# Side-chain requirements of a minibinder against a bacterial nucleotidyl transferase domain

The binder covers a broad face of its target, a bacterial protein containing a polymerase nucleotidyl transferase domain. This face runs from the N-terminal segment, over a group of loops and the edge of a sheet, to a helix bearing both hydrophobic and charged side chains. The 91-residue minibinder lies across it with two helices joined by a loop. Every structure and every effect on binding reported here comes from computation, and none from experiment.

Target sequence: MLQHAFDPRATLLKELDRIRTILVTRYGPARIVLFGSLARELDDEASDAVHQWSDSDLFVVKRTGARFVERVREVLDLVRSTVGLNVLVYTPEEFAAAEREGNFFVRDEILKKGRVLFP

Starting binder sequence: MSEEERKRRRSREGKEAFEEFARLRRRLMFAMLDELEKRGGPDPDADDLEKEYWRLYRKYRKIFRRKYKKRRKEIEKKKRERREEEEEEEE

Here is the predicted structure of the unmutated complex.
């Protein structure tokens, strides 16, 4: 009996869980939020967005002194994703400020439409 | 070729294509970060740098989609040609 057929959706979700686990155990974030098309279409198995190897869009809150680009590079190097991965990292202070100021991205994509993966 | 062997070949080919595109996507994301660092200079404003990040992200996503479509057509063409050759050899 064949062990399993290749399933792009299942492969993507499994890789996302692997990435989440690595971040939680080795990066130490305060929060991880899935956003973008995958967050909106996760339960829609017919979605072309999932089947076209669209990015997994992750928003991470982590206390760090690193500069913006260095945070993104550090995450990409750490998880070595086998799927498309877009990541942004805010510090807790940056996140709180964006929320207070009504930052459009944080308000709509992260807080309203986002799916919290951690904690 | 048995039905089981054909299923294993299709599964293997699907996985290989998926991994090829993942590697391409990763290379393009690092290239994007390299370009972003050059544009940011020594002391960039955080809001401006984030806006530039999204601009470059959309640019590189278009590059990826173009390469993906081209490569996928090549893969499908080769699969069709292989099937036609196999059918001719069976005759």
């Amino acid at each position: 009996m064949l062990q399993h057929a290749f399933d792009p959706r299942a492969t993507l979700l499994k890789e996302l869980d692997r990435i989440r686990t690595i971040l939680v155990t080795r990066y130490g974030p305060a929060r991880i939020v899935l956003f973008g098309s995958l967050a909106r279409e996760l339960d829609d198995e017919a979605s072309d967005a999932v089947h076209q190897w669209s990015d997994s869009d992750l928003f991470v809150v982590k206390r760090t002194g690193a500069r913006f680009v260095e945070r993104v590079r550090e995450v990409l190097d750490l998880v070595r994703s086998t799927v498309g991965l877009n990541v942004l990292v805010y510090t807790p202070e940056e996140f709180a400020a964006a929320e207070r100021e009504g930052n459009f991205f944080v308000r709509d994509e992260i807080l309203k439409k986002g799916r919290v993966l951690f904690p | 070729m048995s039905e089981e062997e054909r299923k294993r070949r299709r599964s293997r080919e699907g996985k290989e294509a998926f991994e090829e595109f993942a590697r391409l996507r990763r290379r393009l994301m690092f290239a994007m970060l390299d370009e972003l660092e050059k544009r940011g200079g020594p002391d960039p404003d955080a809001d401006d740098l984030e806006k530039e990040y999204w601009r470059l992200y959309r640019k590189y996503r278009k590059i990826f989609r173009r390469k993906y479509k081209k490569r996928r057509k090549e893969i499908e063409k080769k699969k069709r040609e292989r099937r036609e050759e196999e059918e001719e050899e069976e005759e």

Each mutant is built on the best design so far and compared with it. All edits are to the binder.

## The sheet edge and its flanking residues

If the binder takes on p.Arg25Asn, p.Met29Gln and p.Leu49Ser, its engagement with the target will likely be severely impaired. In the starting design, binder Arg25 forms a salt bridge with target Asp55, binder Met29 only grazes the target, and binder Leu49 rests on target Phe68. The mutant has no reliable bound structure. Replacing two hydrophobic side chains with polar ones may be costly, but the three effects cannot be separated.

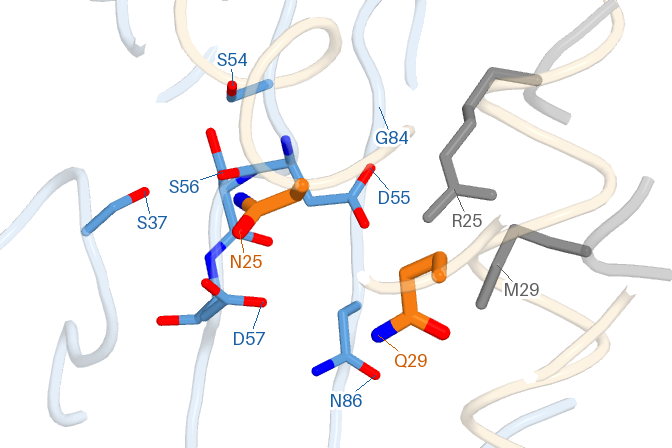
The edits p.Arg25Asn and p.Met29Gln, laid onto the earlier pose near target Asp55, Gly84 and Asn86, with old side chains gray, new ones orange and target residues blue. Throughout, dashed lines are the polar contacts of just the one model drawn; the text follows the consensus of the predictions, so the two can differ.

The p.Glu37Arg, p.Asp43Thr, p.Tyr53Arg and p.Arg72Phe variant is predicted to lose a great deal of affinity. Binder Glu37 normally pairs with target Arg73, which an arginine would be expected to repel. Binder Tyr53 lies against target Phe68 and Leu88 and hydrogen-bonds to Asn86 and the Val87 backbone, so its replacement probably puts charge into a partly hydrophobic site. The other two positions have no lasting target contact, and the mutant cannot be placed with confidence.

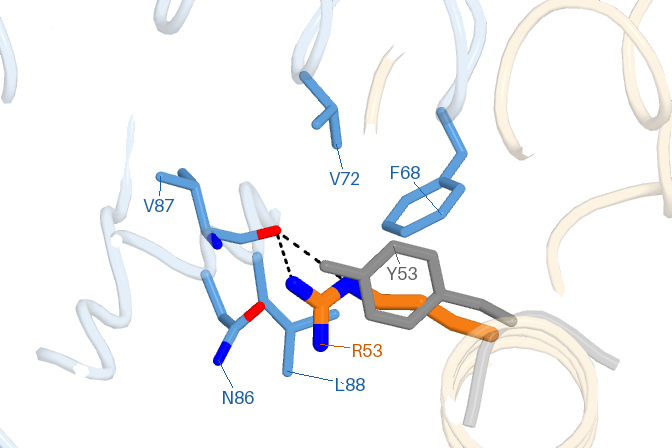
The edit p.Tyr53Arg, with target Phe68, Asn86, Val87 and Leu88.

With p.Glu4Thr and p.Tyr57Phe, modelled binding is essentially unaffected. Binder position 4 stays clear of the target. At binder position 57, phenylalanine gives up the hydrogen bond and packing with target Asp55 but still rests on Asn86, which suggests that the hydroxyl is dispensable. The starting design remains the best so far.

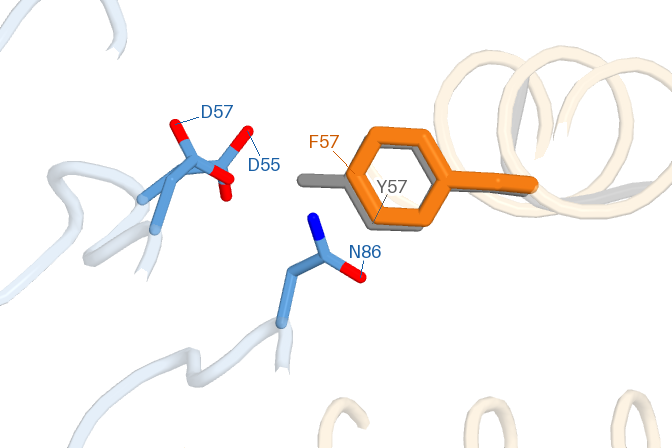
The edit p.Tyr57Phe, with target Asp55, Asp57 and Asn86.

Predicted affinity for the p.Lys7Glu and p.Tyr68His variant goes down sharply. Binder Tyr68 packs against target Trp53, whereas binder Lys7 has no steady partner. The smaller, more polar histidine may cover the indole poorly, but without a dependable pose the charge reversal cannot be excluded as the cause.

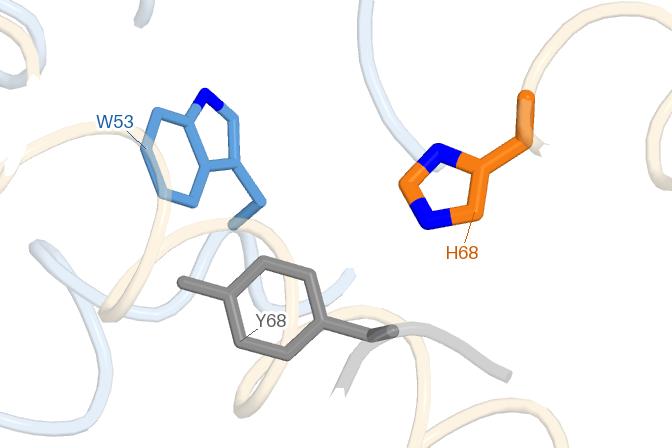
The edit p.Tyr68His, laid onto the earlier pose beside target Trp53.

## The N-terminal patch and the target helix

Binding of the target after p.Phe18Tyr, p.Ala22Phe and p.Glu37Gln is computed to deteriorate. Binder residue 18 keeps target Phe6 and Thr11 but exchanges hydrophobic Val83 for polar Gln52. Binder Phe22 adds target Val83 to the existing Thr82 contact, and the backbone of binder Pro42 gains a hydrogen bond to target Arg67. Binder Gln37, however, leaves target Val69 and offers Arg73 only a hydrogen bond in place of a salt bridge. That weaker pairing may outweigh the gains.

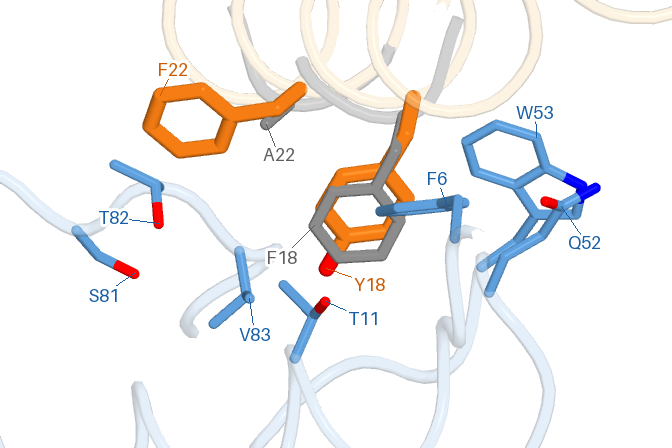
The edits p.Phe18Tyr and p.Ala22Phe, with target Phe6, Thr11, Gln52, Thr82 and Val83.

Versus the best design so far, the p.Met29Phe and p.Glu50Met variant is probably much the weaker binder. Binder Glu50 packs on target Phe68 and hydrogen-bonds to Tyr90, a bond that methionine is poorly suited to replace. A rigid ring at binder position 29 might also crowd target Leu76, Leu85 and Asn86. No trustworthy pose emerges to test either idea.

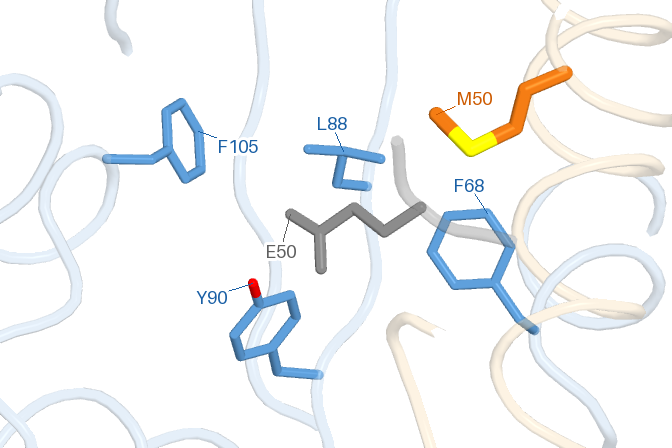
The edit p.Glu50Met, laid onto the earlier pose near target Phe68, Leu88, Tyr90 and Phe105.

If the binder takes on p.Phe18Met and p.Leu33Tyr, its engagement will likely be greatly impaired. Binder Met18 retains the phenylalanine's partners and adds target Gln52. Binder residue 33, in the first helix, keeps target Val69 and Val72 but leaves Arg73 for Leu76 and a hydrogen bond to the Val87 backbone. Binder Phe21 and Arg72 now touch target Trp53, while binder Arg26 loses its bond to the target Leu76 backbone. The larger tyrosine may shift the helix, although these contacts hardly explain so large a loss.

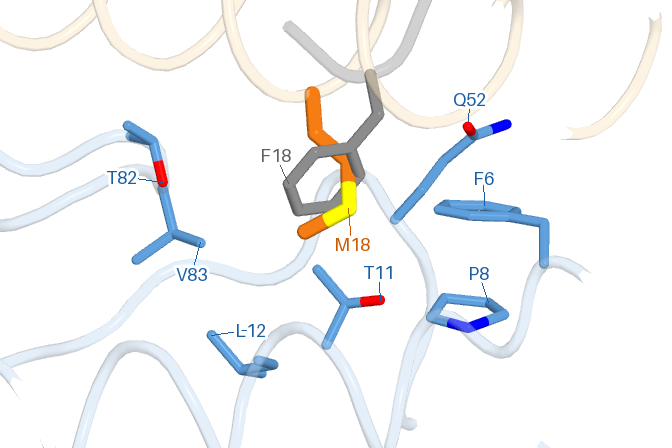
The edit p.Phe18Met, with target Phe6, Thr11, Gln52 and Val83.

The p.Phe18Ile and p.Leu49Glu variant is expected to lose much of its affinity. No convincing complex is found. Branched isoleucine may fail to span the patch of target Phe6, Thr11 and Val83 as the ring does, and glutamate brings a charge to where leucine covered target Phe68. Like the earlier serine, it leaves that aromatic residue without a large hydrophobic partner at this position.

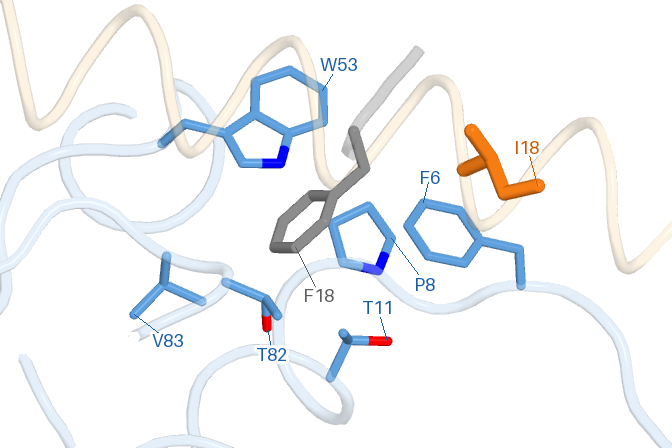
The edit p.Phe18Ile, laid onto the earlier pose near target Phe6, Thr11 and Val83.

With p.Arg26Asn and p.Phe30Tyr, predicted binding improves. Binder Arg26 forms a salt bridge with target Asp77 and bonds to the Leu76 backbone, but it also lies against the like charge of target Arg80. The short, neutral asparagine instead hydrogen-bonds to the backbone of target Val83 and Leu85. Binder Tyr30 keeps the packing on target Leu76 and adds a hydrogen bond to Asp77. The edits thus appear complementary, one relieving repulsion and the other giving the aspartate a new partner. Elsewhere, binder Phe18 gains target Leu12, binder Met29 gains target Asn86, and binder Ala22 leaves target Thr82. Both edits are carried forward.

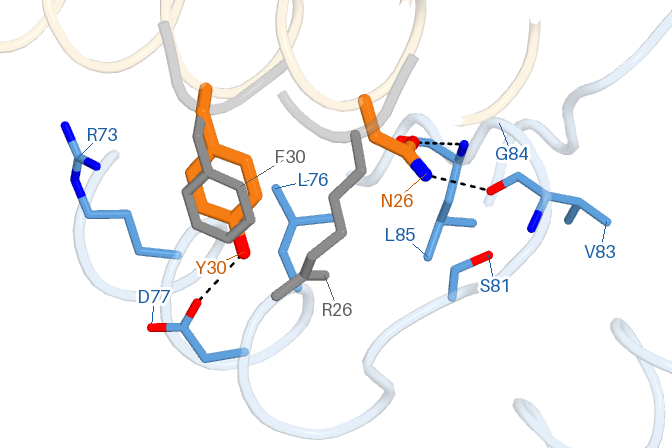
The edits p.Arg26Asn and p.Phe30Tyr, with target Leu76, Asp77, Val83 and Leu85.

## The surroundings of target Phe68 and Arg73

Predicted affinity for the p.Gly14Glu, p.Pro44Ala, p.Asp47Gly and p.Tyr53Phe variant falls steeply. In the best design so far, binder Gly14 skims target Phe6, binder Pro44 touches target Arg67, and binder Tyr53 packs on target Phe68 and Leu88. Phenylalanine could in principle keep that packing, and binder Asp47 has no stable partner, so the contacts do not explain why the pose becomes uncertain. Losing a proline and gaining a helical glycine may loosen the binder itself.

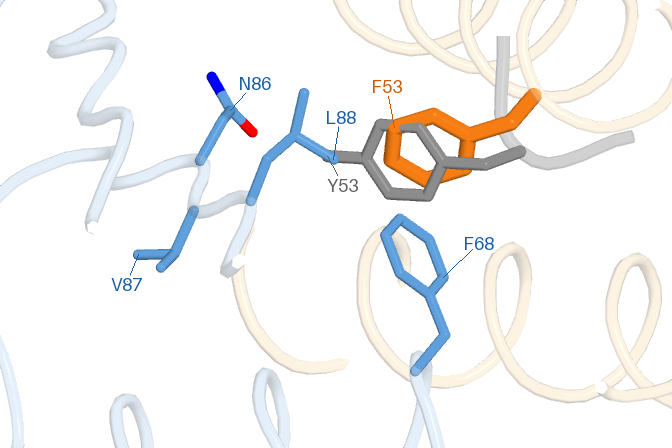
The edit p.Tyr53Phe, with target Phe68, Asn86, Val87 and Leu88.

Binding after p.Ala46Val, p.Tyr53Leu and p.Phe64Ser is modelled to deteriorate. Binder positions 46 and 64 make no steady contact before or after, whereas binder Leu53 loses the tyrosine's hold on target Phe68 and Leu88, presumably for lack of reach. Binder Leu36 also leaves target Phe68, and binder Arg25 leaves target Gly84. A new contact between binder Met29 and target Leu76 apparently does not compensate.

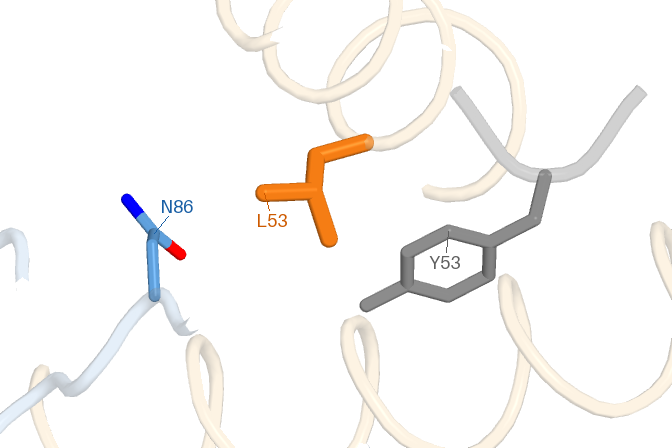
The edit p.Tyr53Leu, with the old binder laid onto the new pose beside target Asn86.

Versus the best design so far, the p.Phe18Met, p.Tyr30Trp, p.Leu36Phe and p.Glu37Ser variant is probably far weaker. Binder Met18 trades target Val83 for Gln52. Binder Trp30 packs on target Arg73, Leu76 and Asp77 but lacks the hydrogen bond to Asp77. Binder Phe36 keeps target Val69 and loses Phe68, while binder Ser37 reduces the salt bridge with target Arg73 to a hydrogen bond. Binder Asn26 also loses the target Leu85 backbone. Although binder Asp43 and Tyr53 gain target Arg67 and Val72 respectively, the added packing seems a poor exchange for specific polar pairings.

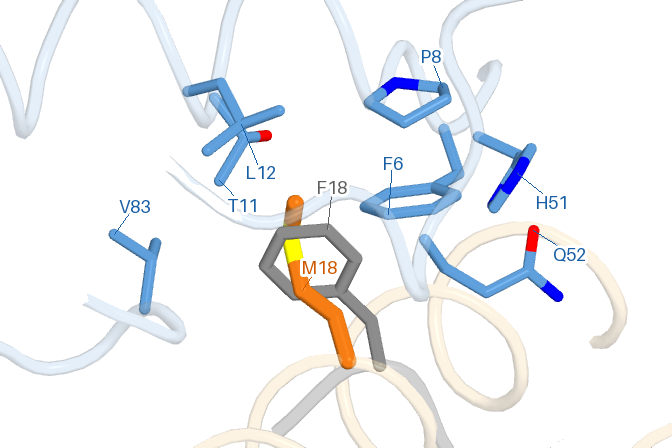
The edit p.Phe18Met, with target Phe6, Pro8, Thr11, Leu12 and Gln52.

If the binder takes on p.Glu37Asp, p.Gly41Pro, p.Leu49Ala and p.Tyr53Phe, its engagement will likely be badly impaired. The binding mode is left unresolved. Aspartate keeps the charge but may fall short of target Arg73, and proline could distort the binder loop where the Gly41 backbone bonds to target Arg67. Alanine again removes the leucine from target Phe68. With so many candidates, the cost of losing the hydroxyl at binder position 53 remains unknown.

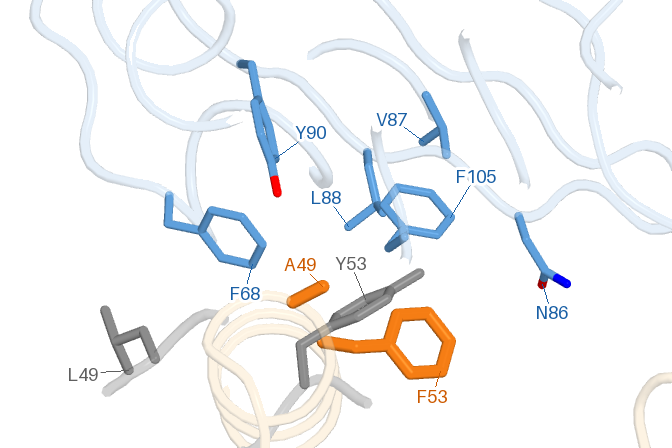
The edits p.Tyr53Phe and p.Leu49Ala, laid onto the earlier pose near target Phe68, Leu88 and Tyr90.

## The target Trp53 loop and the rim of the site

The p.Phe21Met, p.Ala22Ser, p.Arg25Phe and p.Pro42Ala variant is predicted to gain affinity. Binder Phe25 gives up the salt bridge with target Asp55 but still packs on Asp55 and Gly84, and extends to Trp53, Leu85 and Asn86. Binder Met21, unlike its predecessor, rests on target Trp53, and binder Ser22 hydrogen-bonds to that tryptophan while keeping Val83. Binder Phe18 joins this cluster, although binder Met29 leaves target Asn86. In the loop, the backbone of binder Ala42 bonds to target Arg67, which the proline only brushed. Enclosing the tryptophan plausibly accounts for the gain, but no single edit can be credited. All four are retained.

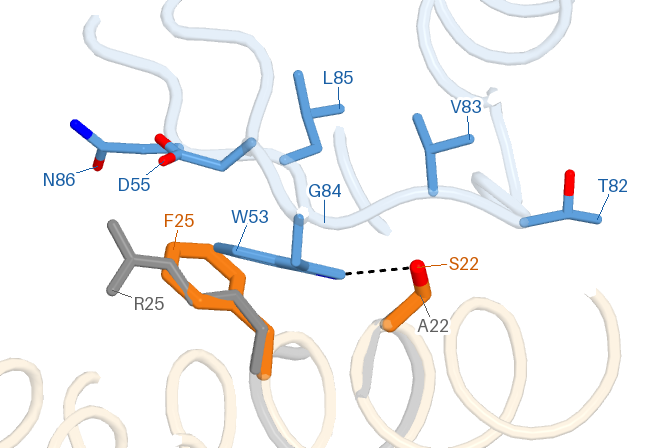
The edits p.Arg25Phe and p.Ala22Ser, with target Trp53, Asp55, Val83, Gly84, Leu85 and Asn86.

With p.Gly14Arg, p.Gly40Val and p.Ala46Phe, computed binding improves. Binder Arg14 grazes target Phe6 as the glycine did, and position 40 stays off the target. Binder Phe46, at the start of the second helix, reaches target Phe68, Tyr90 and Glu94, where neither alanine nor the earlier valine made steady contact. This aromatic packing is the most evident explanation, although replacing two glycines may also stiffen the binder. All three edits pass into the best design so far.

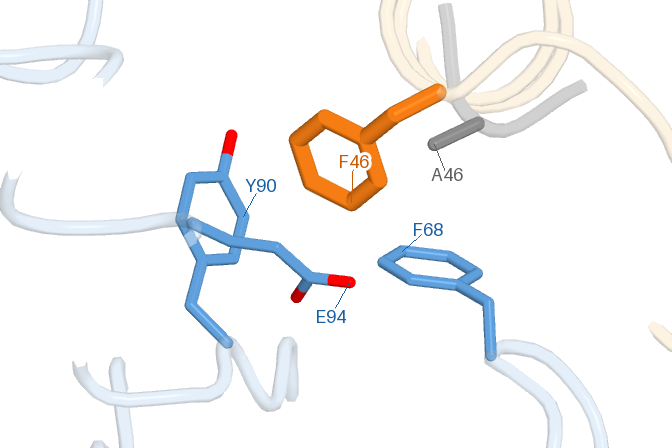
The edit p.Ala46Phe, with target Phe68, Tyr90 and Glu94.

Predicted affinity for the p.Phe25Pro, p.Leu33Glu, p.Leu36Phe and p.Phe64Arg variant drops markedly. No pose can be trusted. Proline removes the ring from the target Trp53 and Gly84 loops and probably kinks the first helix, while glutamate places a charge against target Val69 and Val72. The other edits alter binder Leu36, which covers target Phe68 and Val69, and binder Phe64, which by now touches target Trp53. Any of these could contribute.

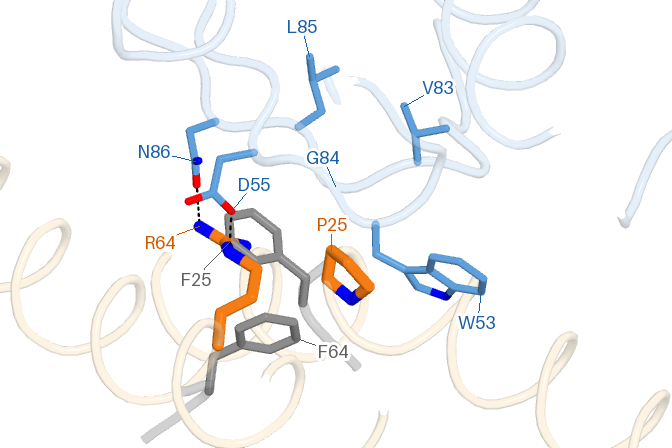
The edits p.Phe25Pro and p.Phe64Arg, with target Trp53, Asp55, Gly84 and Leu85.

## What the target asks of a binder

The best design overall combines p.Gly14Arg, p.Phe21Met, p.Ala22Ser, p.Arg25Phe, p.Arg26Asn, p.Phe30Tyr, p.Gly40Val, p.Pro42Ala and p.Ala46Phe. It is predicted to bind far better than the starting design, with a confidently modelled interface.

Final binder sequence: MSEEERKRRRSRERKEAFEEMSRLFNRLMYAMLDELEKRVGADPDFDDLEKEYWRLYRKYRKIFRRKYKKRRKEIEKKKRERREEEEEEEE

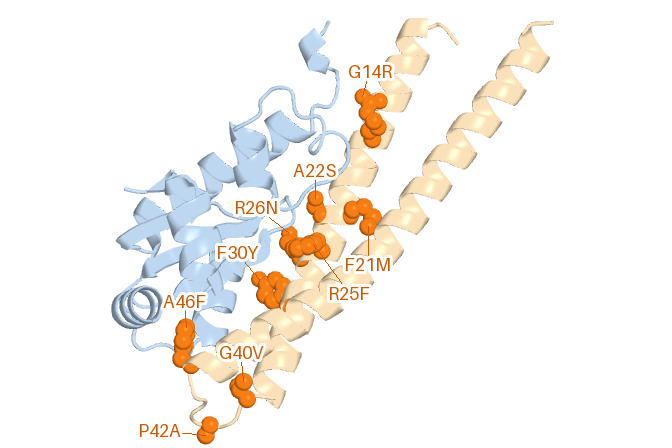
The whole final complex, with the target pale blue, the binder pale orange and side chains that differ from the start as orange spheres.

The predictions favor hydrophobic cover for two aromatic residues of the target. Target Trp53 is surrounded by binder Phe18, Met21, Phe25, Phe64 and Tyr68, with Ser22 supplying a hydrogen bond, and Phe18 also spans the target's N-terminal patch. Target Phe68 is covered by binder Leu36, Phe46, Leu49 and Tyr53. Nearby, binder Leu33 fits against target Val69 and Val72, and binder Trp54, never varied, rests on target Phe35, Leu88 and Phe105.

Among polar groups, the predictions favor a neutral amide at binder position 26 for the backbone of target Ser81, Val83 and Leu85, and a tyrosine at 30 for target Asp77. They also favor keeping binder Glu37, alongside Asp34, for target Arg73, and binder Glu50 for target Tyr90 and Asn103. The hydroxyl of binder Tyr57 appears optional.

They disfavor small or charged residues at binder position 49, tyrosine or glutamate at 33, phenylalanine at 36, proline within the first helix, and every tested replacement of Phe18, Glu37 or Tyr53. A positive charge beside target Arg80 also seems best avoided. Because every mutant carries several edits, these preferences are inferences, and they are firmest where different substitutions at one position point the same way.